# Designing an antibody Fv against a HicB family antitoxin

The site on this type II toxin-antitoxin system HicB family antitoxin poses a problem of mixed chemistry. Its helices, strands and loop present charged, polar and greasy side chains close together, and a binder must cover them without leaving buried polar groups unpaired. Every structure and every verdict on binding here comes from computation, not experiment.

Target sequence: MKLTVDIHKGEKFFIARVPELGVTTQGKTRQEAKKNLKEAVQLHLESMVEYMIEKGNVKFSNNRVISLSK

Starting Fv: VH: QVQLVQSGAEVKKPGASVKVSCKASGYKFSLYSINWVRQATGQGLEWMGGMNKVNKREGYAQKFQGRVTMTTNTAISTAYMELSSLRSEDTAVYYCVRGGGGFFFPDGFGFSDPWGQGTLVTVSS VL: QSVLTQPPSASGTPGQRVTISCSGSSSKVRNAYFSWYQQLPGTAPKLLIYSNKYRPSGVPDRFSGSKSGTSASLAIGGLQSEDEADYYCAADLHGETIQYVFGGGTRLTVL

Co-folded model of the target and the binder:
């Protein structure tokens, strides 16, 4: 999976986004926006994995993932 | 299963207030925003506002500024939208919608973001 | 005075490719990301496209989105009768306060 980081200056905040995930954050500085984006992406990915497990789209064998589906 | 279940239909008189609830289940409520969108019969979608508890950000559409209050009770995974000083043109179906992680509105990646079933609010004398 | 303007209607015949436009009227739209929603009669809207061009799981690849400047476009290839619905573009206008806007909607008729 290729993830793109887009950052630009808004009126008062830097806006940071990963378009592939649809995750957007902002910060008073470029560095703050990047940090907030990293945190939001991590939470989003954790929630995606939890959702996939709950739906039975992720299977385990001997504590390893053996299949992934949507 | 991820679900948003809204409170039932309401009939109100002009000048009153309405408070619609939206109970979430099947996901970590505090990690995602909740947005409110309304649609009058035969009309388009209208974003009213949204709230994200993770980054403590909120936004309201200018049209509703001063008349709308959005709150949450995280202990029971429930969001609320209260609209005051009701007018007949506020008659609409009101939807709650889960937003994406880190921003207000649904990002849609990997999953269909849930919409509530809608709450009809009728404002008539 | 919508920020996002869509044609009120569109039509096509089965098998055709149809496009629906969404024109932004504010410079804030230049940096926005577009979404597209399908609404079948009597139902809540369903997300078709996010971040200008990506599809959620379960959306057929005959739906595609694009953005050029402050305008966005939804294309529907291989048009089917079940595609008859209302279609809304939307944009997340980032700034000091968070703003989200919908276009006025386009009613697509499959002839």
């Amino acid at each position: 999976m290729k993830l793109t980081v887009d950052i630009h200056k808004g009126e008062k905040f830097f806006i940071a986004r990963v378009p592939e995930l649809g995750v957007t954050t902002q910060g008073k500085t470029r560095q703050e926006a990047k940090k907030n984006l990293k945190e939001a992406v991590q939470l989003h990915l954790e929630s995606m994995v939890e959702y996939m497990i709950e739906k039975g789209n992720v299977k385990f064998s001997n504590n390893r993932v053996i299949s992934l589906s949507k | 299963q991820v679900q948003l279940v809204q409170s039932g239909a309401e009939v109100k008189k002009p000048g009153a207030s309405v408070k619609v609830s939206c109970k979430a289940s099947g996901y970590k409520f505090s990690l995602y925003s909740i947005n409110w969108v309304r649609q009058a019969t035969g009309q388009g979608l209208e974003w009213m506002g949204g709230m994200n508890k993770v980054n403590k950000r909120e936004g309201y559409a200018q049209k509703f500024q001063g008349r709308v209050t959005m709150t949450t009770n995280t202990a029971i995974s429930t969001a609320y939208m209260e609209l005051s000083s009701l007018r007949s043109e506020d008659t609409a179906v009101y939807y709650c919608v889960r937003g994406g992680g880190g921003f207000f509105f649904p990002d849609g990646f990997g999953f269909s973001d849930p919409w509530g079933q809608g709450t009809l609010v009728t404002v008539s004398s | 005075q919508s920020v996002l303007t869509q044609p009120p209607s569109a039509s096509g015949t089965p098998g055709q490719r149809v496009t629906i436009s969404c024109s932004g009227s504010s410079s804030k739209v230049r940096n926005a990301y577009f979404s597209w929603y399908q609404q079948l009669p009597g139902t809540a809207p369903k997300l078709l496209i996010y971040s200008n061009k990506y599809r959620p799981s379960g959306v057929p690849d005959r739906f595609s989105g694009s953005k050029s400047g402050t305008s966005a476009s939804l294309a529907i290839g291989g048009l089917q009768s079940e595609d008859e619905a209302d279609y809304y573009c939307a944009a997340d206008l980032h700034g000091e306060t968070i703003q989200y806007v919908f276009g006025g909607g386009t009613r697509l008729t499959v002839l």

Numbering is sequential along each chain. Binder residues are marked VH or VL, and all others belong to the target. Each variant is built on, and compared with, the best design so far, called the template. The starting Fv has no reliable docked pose.

Variant 1. VH F103Y and F111L alter CDR-H3, while VL Y54V alters CDR-L2. None of the old residues has a defined contact. The variant ranks lower than the starting design. It also lacks a dependable pose, so contacts cannot explain the drop.

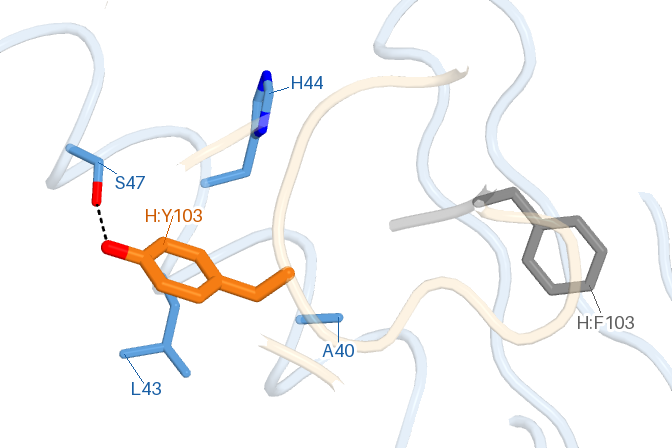
VH F103Y near target Leu43 and His44, with the old side chain gray, the new one orange and target residues blue. Here and below, any dashes link polar atoms that lie close in one sampled model; the text goes by what most predictions agree on, which may be fewer bonds.

Variant 2. VL H94T and E96M change CDR-L3, where neither old residue has an established partner. This pair ranks lower, and the starting design remains the template. The pose is still unresolved, leaving the cause unknown.

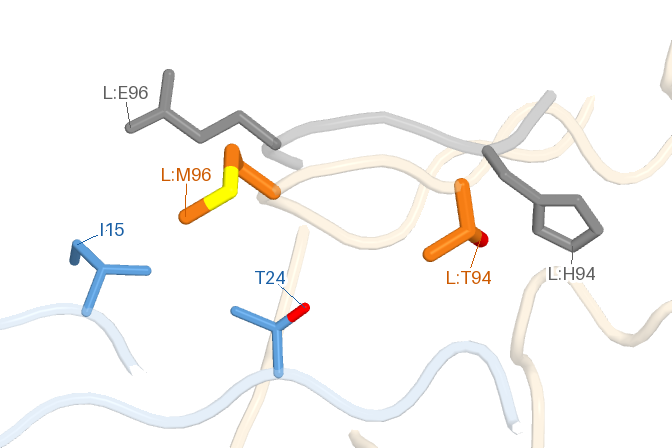
VL H94T and E96M with target Ile15 and Thr24.

Variant 3. VH K28R in CDR-H1 joins VH F103I and VL H94Q, again at positions without known contacts. The variant ranks higher and becomes the template. A credible pose emerges: VH Arg28 lies against Ser47 and forms a salt bridge with Glu50, while VL Gln94 makes a backbone hydrogen bond to His8 and also bonds to Thr24. VH Ile103 has no consistent partner. Long polar side chains may help anchor the helix and sheet, though no single mutation can take the credit.

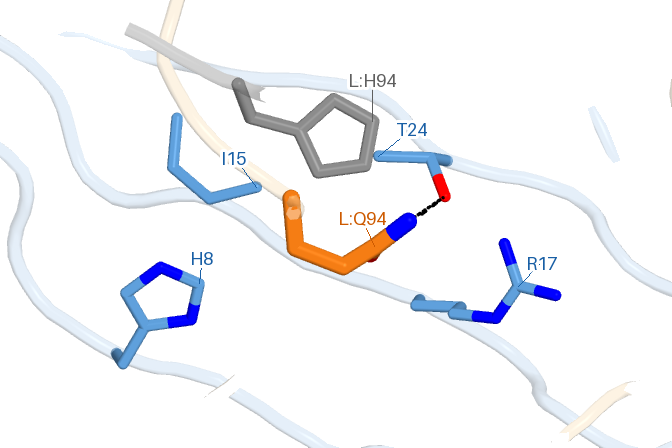
VL H94Q with target His8, Ile15, Arg17 and Thr24.

Variant 4. VH Y32F removes the hydroxyl from a CDR-H1 tyrosine that packs against and hydrogen-bonds to His44. VH R57K replaces a CDR-H2 arginine resting on Gln26. Predicted binding is weaker. The pose shifts, with VH Phe32 moving to Ser47, VH Arg28 leaving it, and VH Lys57 only grazing Gln26. Lysine may be a poor substitute for the broad guanidinium group, but either mutation could be responsible.

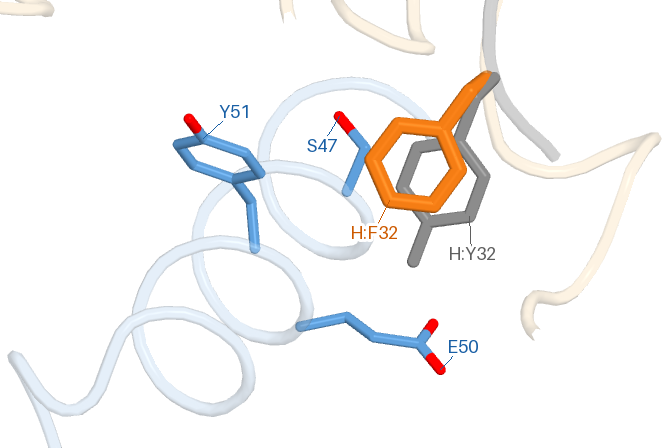
VH Y32F with target Ser47, Glu50 and Tyr51.

Variant 5. VH G102D puts a charge on a CDR-H3 glycine that brushes Glu20 and Leu21. VL Y33F changes a CDR-L1 tyrosine that hydrogen-bonds to Asp6 and lies against Arg17 and Pro19. The variant ranks far lower. No reliable pose survives, plausibly because the new carboxylate repels Glu20 or because phenylalanine cannot bond to Asp6.

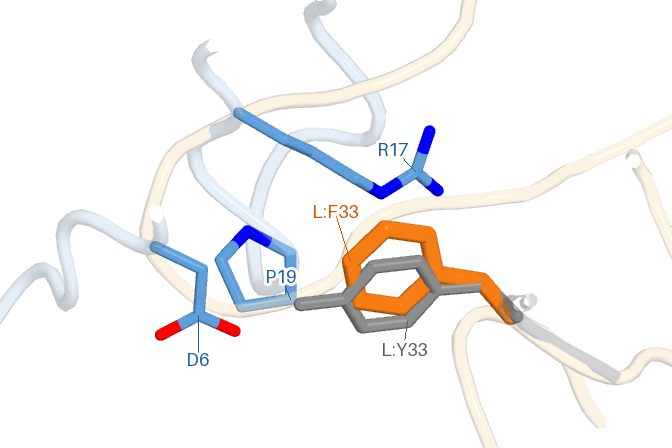
VL Y33F with target Asp6, Arg17 and Pro19.

Variant 6. VH G102I enlarges the same glycine. With it come VL Y50F, at a framework tyrosine bonded to the Glu20 backbone, and VL D92Y, at a CDR-L3 aspartate salt-bridged to Arg17. The ranking falls steeply and the pose becomes uncertain. Lost polar pairings could account for this, as could a lack of room at VH 102, where both replacements accompany large drops.

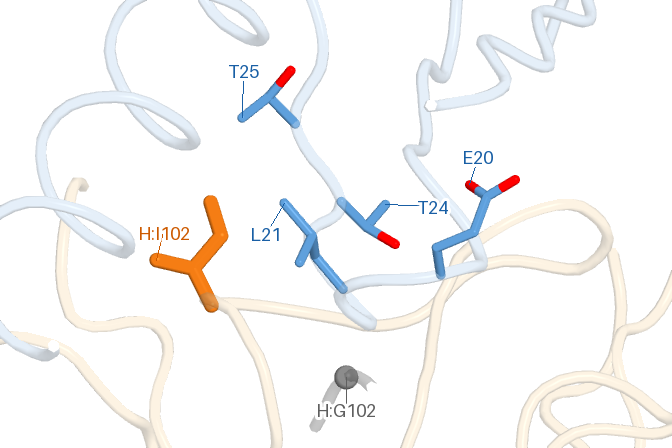
VH G102I with target Glu20, Leu21, Thr24 and Thr25.

Variant 7. VH G101T alters a CDR-H3 glycine that bonds backbone to backbone with Gly22. VL S51Y replaces a CDR-L2 serine that nestles against Pro19 and hydrogen-bonds to its backbone and to Arg17. The variant is predicted to bind more weakly. It has no settled pose, perhaps because such close approaches leave little space for larger side chains.

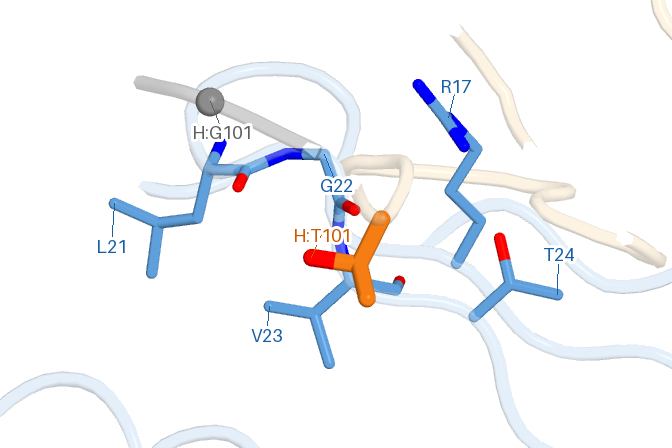
VH G101T with target Arg17 and the stretch from Leu21 to Thr24.

Variant 8. VH F105L shrinks a CDR-H3 residue packed against Leu45, Met48 and Met52, and VL Y50E replaces the tyrosine bonded to the Glu20 backbone. Together they rank much lower. The model no longer docks convincingly. Leucine may cover the greasy patch less well, and glutamate could bring a like charge toward Glu20.

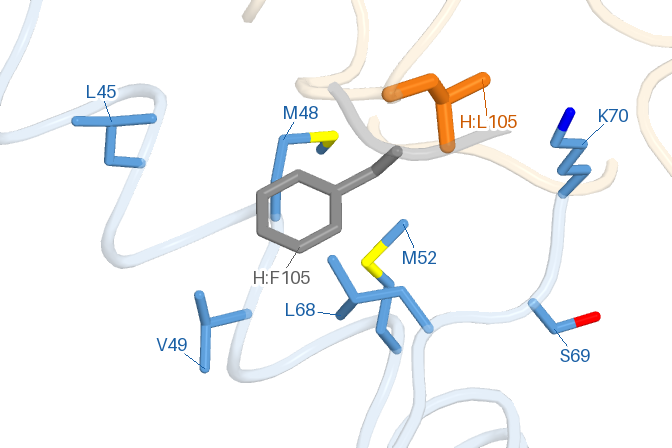
VH F105L with target Leu45, Met48, Val49 and Met52.

Variant 9. VH Y32F again changes the tyrosine bonded to His44, now alongside VH F104G, which removes a CDR-H3 ring that just grazes Met1. The variant ranks higher, and both mutations enter the template. VH Phe32 stays against His44, and VH Gly104 lightly touches Glu20. VH Leu31 gains a backbone hydrogen bond to His44, and VH Arg57 gains a hydrogen bond to Gln26. Shedding a little-used ring may let the loop settle. The VH 32 hydroxyl appears dispensable here, which casts suspicion on R57K in variant 4.

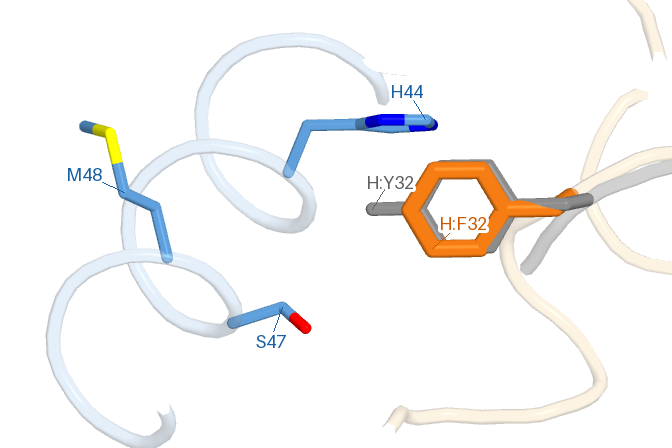
VH Y32F with target His44, Ser47 and Met48.

Variant 10. VH F105S removes the ring now contacting Met1, Leu21 and Met48. VL Y33E replaces the tyrosine that engages Asp6, Arg17 and Pro19. Predicted binding weakens sharply. No trustworthy pose remains; serine probably offers too little hydrophobic surface, and glutamate may repel Asp6.

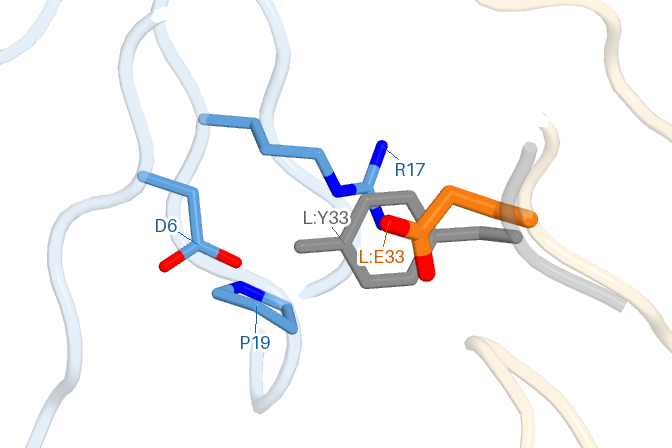
VL Y33E with target Asp6, Arg17 and Pro19.

Variant 11. VH G100S changes a CDR-H3 glycine skimming Gly22 and Val23. VL Y33M replaces the tyrosine bonded to Asp6, and VL Y54W replaces one that covers Pro19 and Glu20 and hydrogen-bonds to the latter. This variant ranks far below the template. It docks differently: VH Ser100 bonds to His44, VL Met33 skims Glu20 to Gly22, and VL Trp54 lands on Met52 and Leu68 to Lys70. These contacts apparently do not make up for those of the tyrosines.

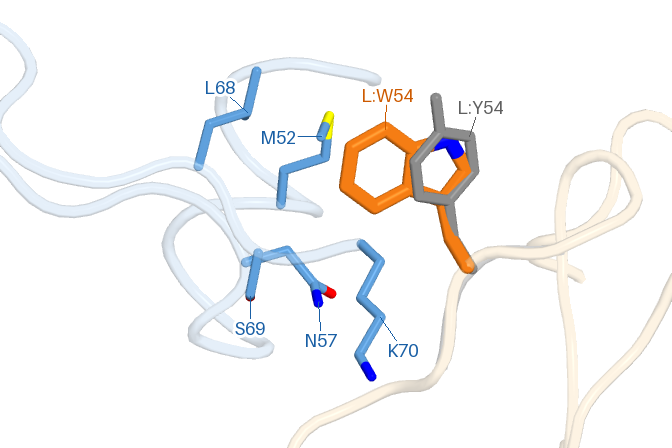
VL Y54W with target Met52, Leu68, Ser69 and Lys70.

Variant 12. VH L31V shortens a CDR-H1 leucine that packs against Leu43 and bonds through its backbone to His44. VL Y33G strips away the side chain spanning Asp6, Arg17 and Pro19. The result ranks much lower. VL Gly33 holds no steady contact and the pose slides: VH Val31 reaches Ser47, while VH Phe32 trades His44 for Ser47 and Tyr51. VH Arg28 leaves Ser47 and regains a salt bridge to Glu50, but VH Arg57 loses its Gln26 bond. Both trimmed side chains may help hold the Fv in register.

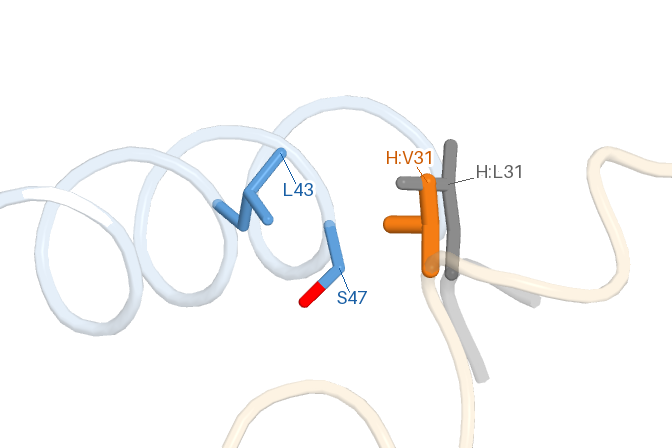
VH L31V with target Leu43 and Ser47.

Variant 13. VH R28Y replaces the arginine lying against Ser47, and VH F109D replaces a CDR-H3 ring resting on Met52. The pair is predicted to bind far more weakly. The pose is ill-defined. Likely costs are a lost positive charge near Glu50 and a carboxylate placed against hydrophobic surface.

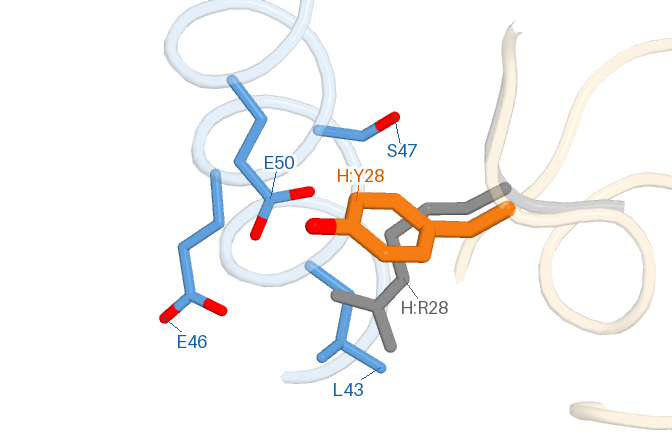
VH R28Y with target Leu43, Glu46, Ser47 and Glu50.

Variant 14. VL S51F replaces the serine bonded to Arg17 and Pro19, while VL G95V enlarges a CDR-L3 glycine that brushes Ile15 and Gln26. The ranking drops a long way. In a different pose, VL Phe51 sits against Met48 and Met52, and VL Val95 grazes Ile15 and Thr24. As in variant 7, a ring at VL 51 may not fit the serine's niche.

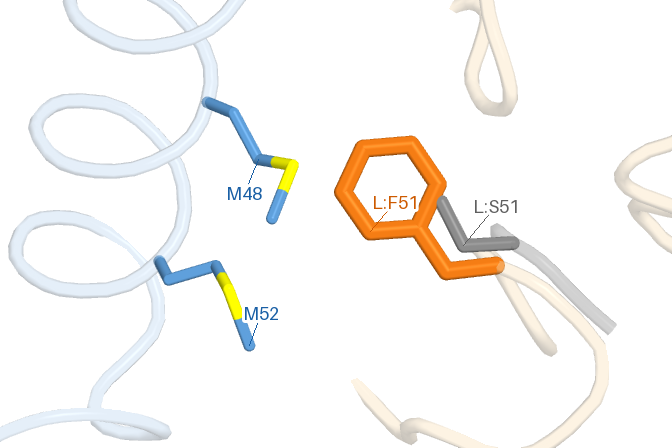
VL S51F with target Met48 and Met52.

Variant 15. VL N31Y changes a CDR-L1 asparagine resting against His8. VL E96D shortens a glutamate that lies along the Gly10 to Phe13 loop and hydrogen-bonds to the backbone of Glu11, Lys12 and Phe13. The variant is predicted to bind more tightly and becomes the template. VL Tyr31 stays against His8, and VL Asp96 keeps the loop contacts, despite a like charge nearby on Glu11. VH Arg28 recovers its Glu50 salt bridge, and VH Lys56 gains a backbone bond to Gln26. A broader ring or a less flexible acid may help, though the local contacts barely change and do not settle the cause.

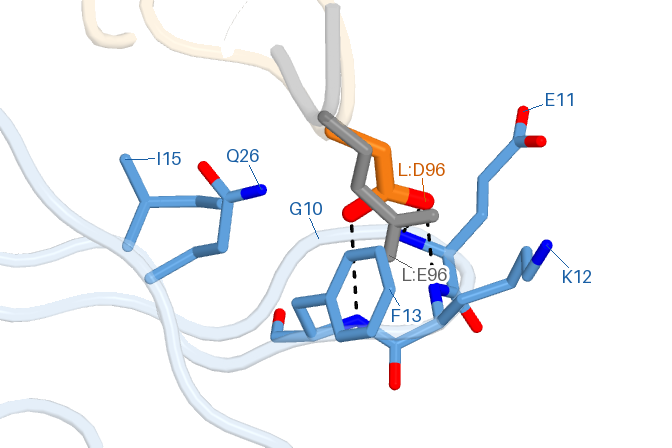
VL E96D with target Gly10, Glu11, Lys12 and Phe13.

Variant 15 is the best design overall. It ranks far above the start and has a confidently predicted interface, carrying VH K28R, Y32F, F103I and F104G with VL N31Y, H94Q and E96D.

Final Fv: VH: QVQLVQSGAEVKKPGASVKVSCKASGYRFSLFSINWVRQATGQGLEWMGGMNKVNKREGYAQKFQGRVTMTTNTAISTAYMELSSLRSEDTAVYYCVRGGGGIGFPDGFGFSDPWGQGTLVTVSS VL: QSVLTQPPSASGTPGQRVTISCSGSSSKVRYAYFSWYQQLPGTAPKLLIYSNKYRPSGVPDRFSGSKSGTSASLAIGGLQSEDEADYYCAADLQGDTIQYVFGGGTRLTVL

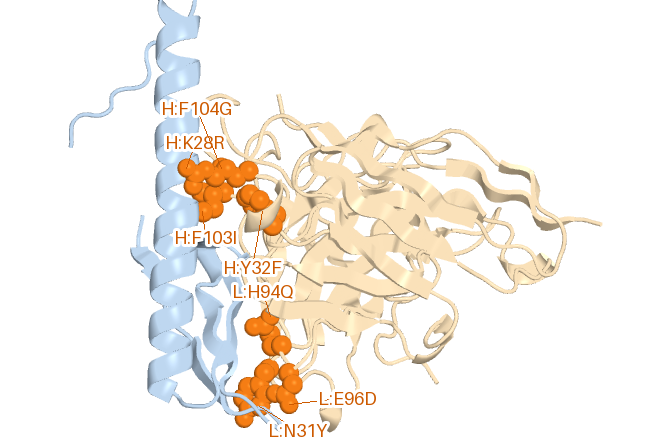
The final complex, with the target pale blue, the binder pale orange and side chains that differ from the start as orange spheres.

What does this target want? Because mutations come in groups, the preferences at individual positions are inferences. On the helical face, the predictions favor a positive charge at VH Arg28 for Glu46 and Glu50, with hydrophobic VH Leu31 and Phe32 over Leu43 and His44. They also favor greasy VH Ile103, Phe105, Phe109 and Phe111 across Leu21, Met48 and Tyr51, with glycines at VH 100 to 102 and 104.

Along the strands, the predictions favor polar partners: VH Asn55, Lys56 and Arg57 for Thr24 to Gln26, VL Gln94 for His8 and Thr24, and acidic VL Asp92 for Arg17. VL Tyr31 covers His8, and VL Asp96 holds the loop backbone. Tyrosines at VL 33, 50 and 54, with small VL Ser51, supply packing and hydrogen bonds around Asp6, Arg17, Pro19 and Glu20.

The predictions argue against replacing those three tyrosines, adding bulk at VL 51 or VH 100 to 102, placing acids beside Asp6 or Glu20, and exchanging the rings at VH 105 or 109 for smaller or charged side chains.